An arginine on a loop near the N-terminus is the landmark of this site on a Micromonospora flavin reductase: the starting antibody Fv holds it with two aspartates.

Target: MADAVIHAPTRPTWLCRACGSPWPCLTRKRQLKVLFQCDAVRMRRHLVRYLADASADLGESSTRQLTERLLGWCDRPLPRPP

Starting Fv: VH: EVQLVQSGAELKKPGESLKISCKASGYTFTYFDIVWVRQMPGEGLEWMGSIDTQTSYTRYSLSFEGRVTFSVDKSTTTAYLQWSSLKVSDSAIYYCARFSPGPDINAPGDPWGQGTLVTVSS VL: DIVMTQSPSSLSASVGDRVTITCRASQSIYSEVNWYQQKPGKAPKVLIYADDFLQSGIPSRFSGSGSGSHFTLTISSLQPEDFATYYCQETFDSSSYTFGQGTKVEIK

Here is the predicted structure of the unmutated complex.
């Protein structure tokens, strides 16, 4: 665990509390990959249960985009830090 | 040191209002939720709800919705639990705790405040 | 609301015993159960979060497991400092985050 600052979301806005980017931000994606040891199936299962909350907070017209935002990164490599 | 320090014990009568506090220190207050938990004498823990300290968004458990109000003051890094009209059945210990917001799993319920004993009797 | 039912409600055990506490959810929640320890007159402290992650500073004799609607906390070799009350908590339904009723572990 290299990062002591947790990049957690705001409600109802779902922005990163630390950096203001749409949650999950790149830093939080890295944190979650470390925490789950890159187990994409387990990460998706953890995150998918919050999809309903995020959809309700942000509006149902964004459900496909929201699903991609919350889950689509789980099975892909992340950009390396500069 | 990360800590939550709650206000002191309260002795109140039914119908009175009350606001108790939970002062946070040692961390960035707006990065975590503050949650409230009730423990009635000799009983288990009851989830009351949470407040997003950055946006003031609240979620109350169904048992407590409409009965209590949560609030925060970012400038003093303090969370508040408030009743407009106390009942004898509100007599309990009330804990605040720092929680990662869902869907986050780091630091769940760490730390807890020391608890505030509220006694409501005629 | 999700009801979390712990079993047993209490138990007596000796130092060195293996202790297992179970928690059943009233519906399948798949995962996301925390475990807490509380000693008399003290605030609870987290032992296990998200089913099986061990909190920093908690001894490795504590472990969590389970999924769906059945979850367990295991203490592999009970120590004198482990006599306390233990609670599970579901963090699946953000409107309830329900605790179990507690399991008191007493010295035999």

All structures and binding outcomes here are computed, not measured. HC and LC mark the antibody's heavy and light chains, each numbered sequentially; unprefixed residues are the target's.

That arginine is Arg17, paired with HC Asp33 and HC Asp52. The LC faces a helical surface bearing Leu35, Phe36, Arg42, His46 and Arg49, while CDR-H3 reaches both regions. Each round modifies the parent sequence, the best design so far.

## Round 1: HC 55, LC 94

With HC T55E/LC S94R, predicted affinity falls. In CDR-H2, HC Glu55 trades threonine's hydrogen bond to the Arg11 backbone for one to Thr13. In CDR-L3, LC Arg94 loses serine's hydrogen bond to Asp53 and puts positive charge near Arg11. Either change could be responsible.

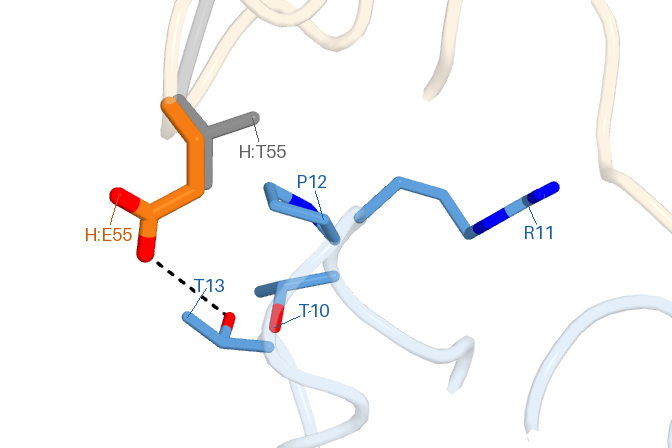
HC T55E near Thr10, Arg11 and Thr13, with the old side chain gray, the new one orange and target residues blue. These views use one predicted model apiece and draw its polar contacts as dashes; the text counts only contacts that most of the models share.

## Round 2: HC 103, LC 49

HC P103I/LC Y49D leaves predicted affinity about level. In CDR-H3, HC Ile103 keeps Pro9 and Trp23 as neighbours, but its backbone bonds to Arg28 and Tyr50 instead of His46. The framework replacement removes a glancing contact with Leu35. Salt bridges form and break elsewhere, perhaps cancelling, and the parent sequence stays.

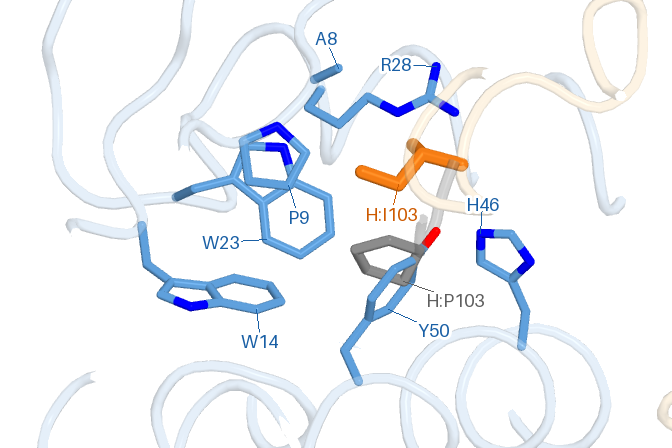
HC P103I with Pro9, Trp23, Arg28 and Tyr50.

## Round 3: LC 53

LC F53E is predicted to diminish binding sharply. The CDR-L2 phenylalanine lay against Leu35, Phe36 and Arg42. The variant cannot be modelled reliably, so the explanation is tentative: a carboxylate probably suits this largely hydrophobic patch poorly.

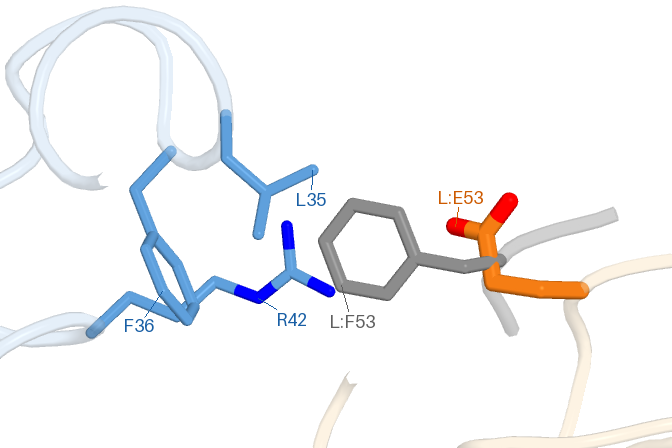
LC F53E beside Leu35, Phe36 and Arg42.

## Round 4: HC 105

After HC I105P, predicted affinity is essentially unchanged. Proline keeps isoleucine's contacts with Leu35 and Phe36 and exchanges His46 for Leu32. Either nonpolar residue seems to serve, and the replacement is not kept.

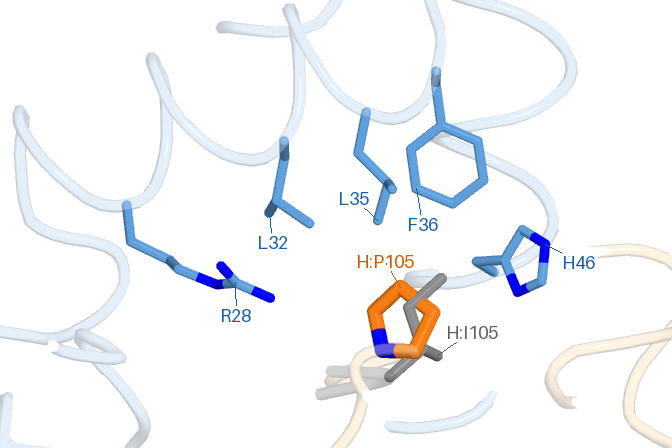
HC I105P with Leu32, Leu35, Phe36 and His46.

## Round 5: HC 101

With HC P101Q, predicted affinity rises sharply. Proline rested on Ala8, Pro9 and Arg17; glutamine keeps Pro9 and adds a backbone hydrogen bond to Tyr50. HC Tyr57 now bonds to Arg11 and HC Arg59 pairs with Asp53, while CDR-H1 loosens around Arg17. The gain may reflect this wider resettling more than the amide itself. This becomes the parent sequence.

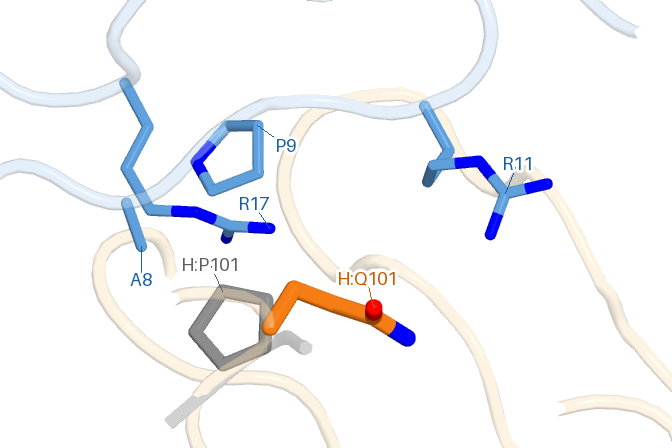
HC P101Q near Ala8, Pro9 and Arg17.

## Round 6: HC 32 and 105

HC F32L/I105P is predicted to boost binding, and both replacements carry forward. In CDR-H1, leucine meets Ile6 as phenylalanine did, and neighbouring HC Tyr31 regains Arg17 and Ala18. In this background, HC 105 has no persistent target contact before or after. The two contributions cannot be separated.

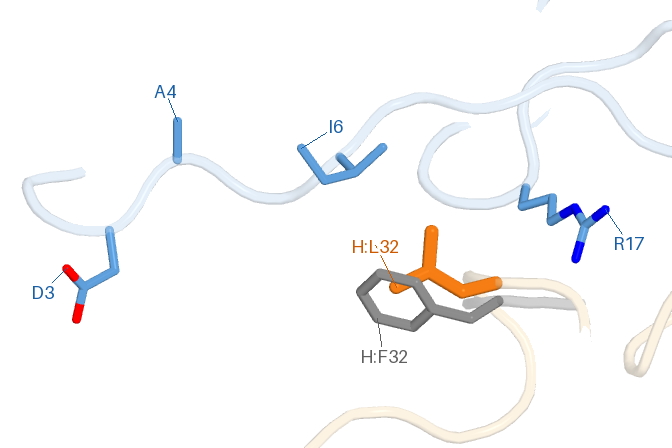
HC F32L beside Ile6 and Arg17.

## Round 7: HC 59 and 101

For HC R59K/Q101P, predicted affinity is higher, and the pair enters the parent sequence. HC Lys59 disengages, giving up the Asp53 salt bridge but also a close approach to like-charged Arg11. The restored HC Pro101 keeps the backbone bond to Tyr50 and now leans on Arg49. Reduced repulsion or the new packing could explain the gain.

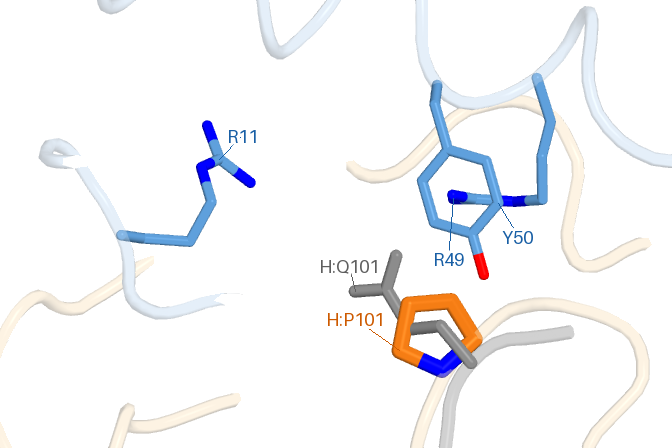
HC Q101P with Arg11, Arg49 and Tyr50.

## Round 8: HC 55 and 57

Under HC T55E/Y57Q, predicted affinity falls steeply. Both new side chains still touch the target loop, but both positions lose their hydrogen bonds to Arg11. Those bonds may matter more than simply offering this arginine a negative charge, though neither replacement is tested alone.

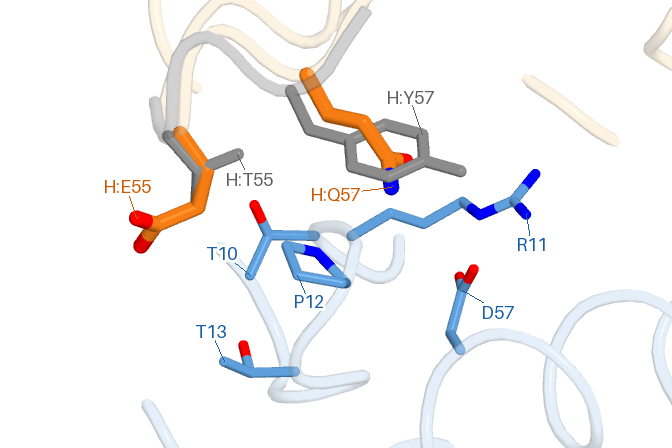
HC T55E/Y57Q beside Thr10, Arg11 and Pro12.

## Round 9: LC 92

LC F92L gives a lower predicted affinity. The CDR-L3 ring spanned Val48 and Arg49, whereas leucine reaches only Arg49. The broader aromatic face probably covers this stretch of helix better.

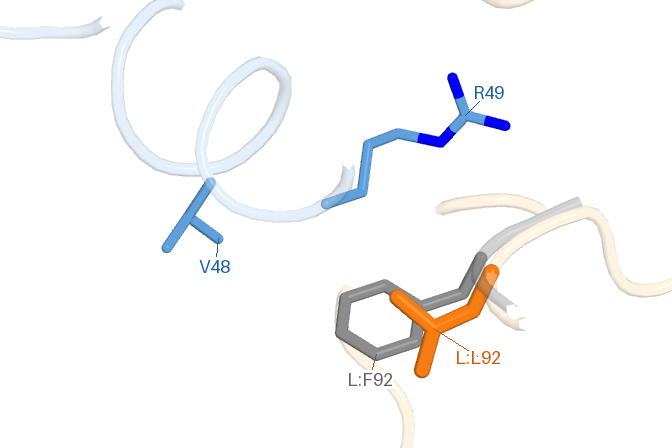
LC F92L with Val48 and Arg49.

## Round 10: LC 51 and 53

Together, LC D51T/F53I are predicted to diminish binding. LC Thr51 loses aspartate's contact with His46, and LC Ile53 retains Leu35 but misses Phe36 and Arg42. Hydrophobicity alone may be insufficient at LC 53, although the second replacement clouds that reading.

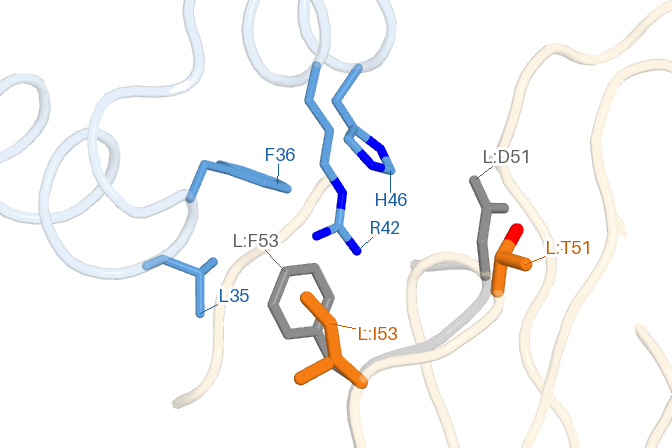
LC D51T/F53I near Leu35, Phe36, Arg42 and His46.

## Round 11: LC 52

With LC D52E, predicted affinity holds steady. The longer acid preserves the Arg42 salt bridge and adds a hydrogen bond to His46, while LC Phe53 slips off Arg42. The exchange appears even, and aspartate stays.

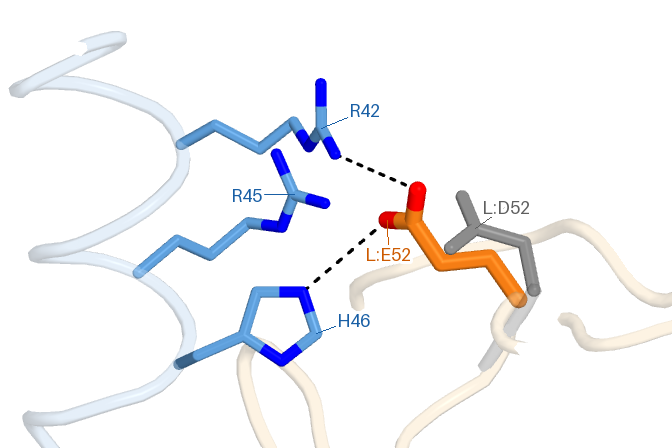
LC D52E beside Arg42 and His46.

## Round 12: HC 32 and 101

On making HC L32Y/P101M, predicted affinity falls. HC Tyr32 keeps Ile6 and adds a backbone bond to Arg17. HC Met101 leaves Arg49 for Pro9, Trp14 and Tyr50, and the backbone bond to Tyr50 passes to HC Gly102. These contacts do not readily explain the decline.

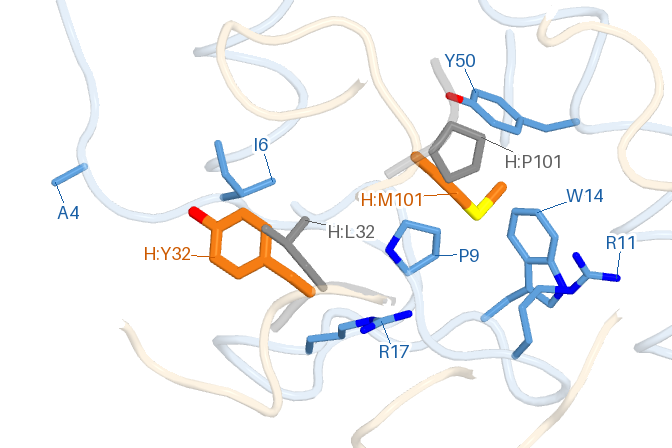
HC L32Y/P101M with Ile6, Pro9, Trp14, Arg17 and Tyr50.

## Round 13: LC 94

LC S94A is predicted to diminish binding. Without the hydroxyl, the hydrogen bond to Asp53 disappears and alanine merely grazes that residue. LC contacts with His46 and Val48 are also lost, suggesting that serine helps seat the chain on the helix.

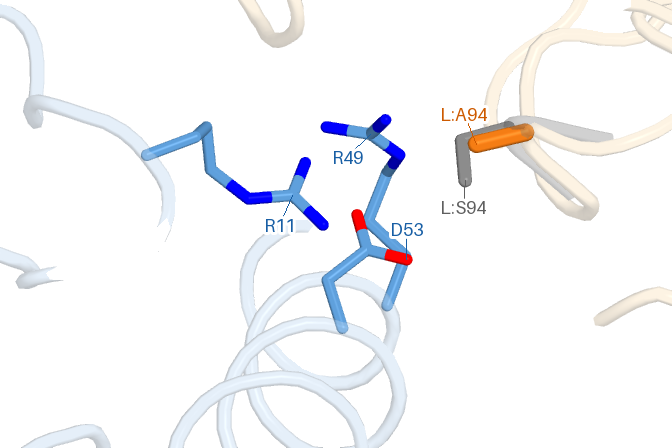
LC S94A near Arg11, Arg49 and Asp53.

## Round 14: LC 31 and 50

LC S31N/A50S makes little difference to predicted affinity and is not retained. In CDR-L1, LC Asn31 hydrogen-bonds to Arg45 where serine bonded to His46, plausibly an equal trade. LC 50 only brushes His46 with either side chain.

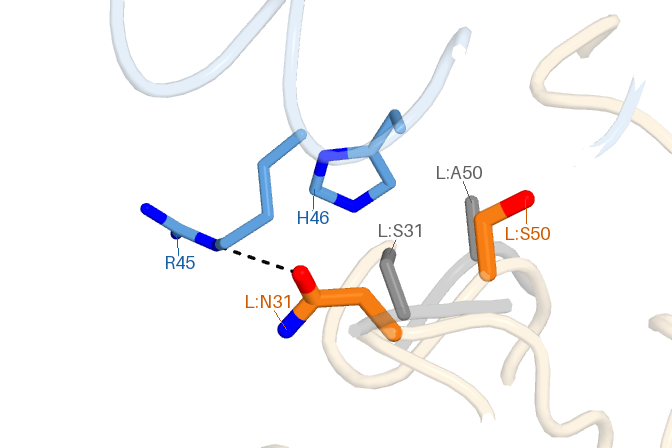
LC S31N/A50S beside Arg45 and His46.

## Round 15: HC 57

For HC Y57W, predicted affinity is much the same, so tyrosine remains. Tryptophan still lies against Arg11 and Pro12 but lacks the hydrogen bond to Arg11. That bond therefore seems dispensable when a large ring is present.

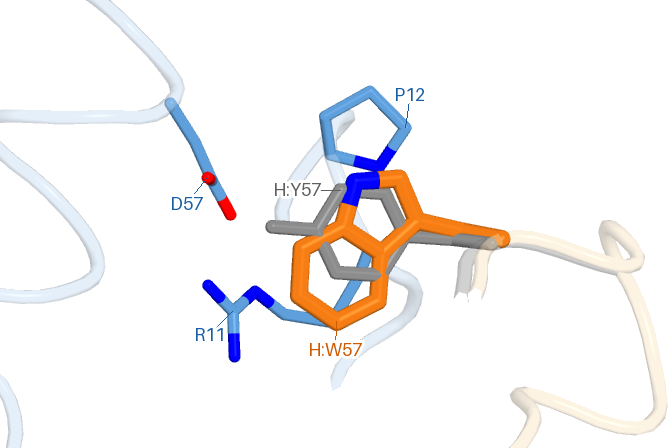
HC Y57W with Arg11, Pro12 and Asp57.

## Round 16: HC 32, LC 94

With HC L32Y/LC S94A, predicted affinity is far lower. The Asp53 hydrogen bond is lost again, and HC Tyr32 gains a backbone bond to Arg17 but this time leaves Ile6. The drop exceeds that for LC S94A alone, suggesting that tyrosine adds a cost in this setting.

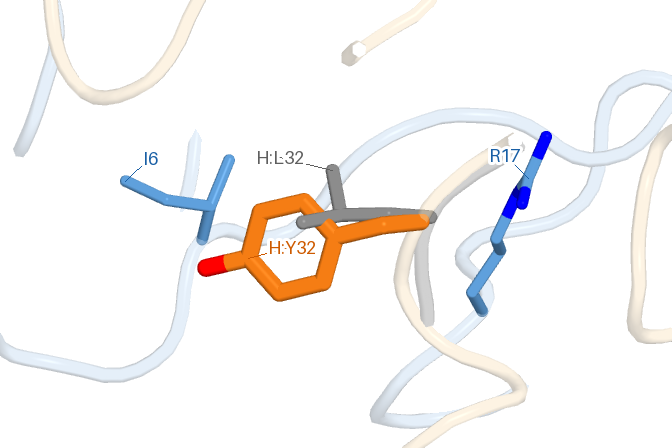
HC L32Y beside Ile6 and Arg17.

## The resulting design

The best design is the parent sequence from round 7, with much higher predicted affinity than the start and a confidently modelled interface. It carries HC F32L/R59K/I105P, HC 101 having returned to proline.

Final Fv: VH: EVQLVQSGAELKKPGESLKISCKASGYTFTYLDIVWVRQMPGEGLEWMGSIDTQTSYTKYSLSFEGRVTFSVDKSTTTAYLQWSSLKVSDSAIYYCARFSPGPDPNAPGDPWGQGTLVTVSS VL: DIVMTQSPSSLSASVGDRVTITCRASQSIYSEVNWYQQKPGKAPKVLIYADDFLQSGIPSRFSGSGSGSHFTLTISSLQPEDFATYYCQETFDSSSYTFGQGTKVEIK

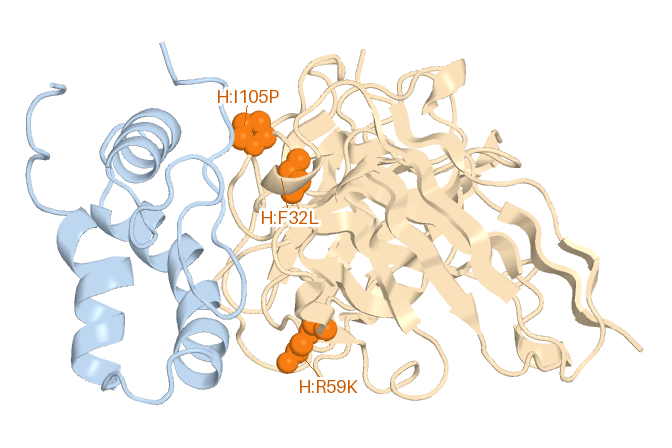
The final complex, with the target pale blue, the antibody pale orange and side chains that differ from the start as orange spheres.

## What the target wants

On the target loop, the predictions favor a design with threonine at HC 55 bonding to the Arg11 backbone and an aromatic ring at HC 57 over Arg11 and Pro12. HC Asp33 and HC Asp52 hold Arg17, though neither is ever varied. Leucine at HC 32, lysine at HC 59 and prolines at HC 101 and 105 are favored in combination, and the HC 101 backbone bond to Tyr50 accompanies each improved design.

On the helices, they favor phenylalanine at LC 53 over Leu35 and Phe36, another at LC 92 over Val48 and Arg49, either acid at LC 52 for Arg42, and serine at LC 94 for Asp53.

They argue against shrinking those rings, removing that hydroxyl or placing tyrosine at HC 32. Despite the many arginines, added negative charge is no general remedy: every variant with glutamate at LC 53 or HC 55 has lower predicted affinity.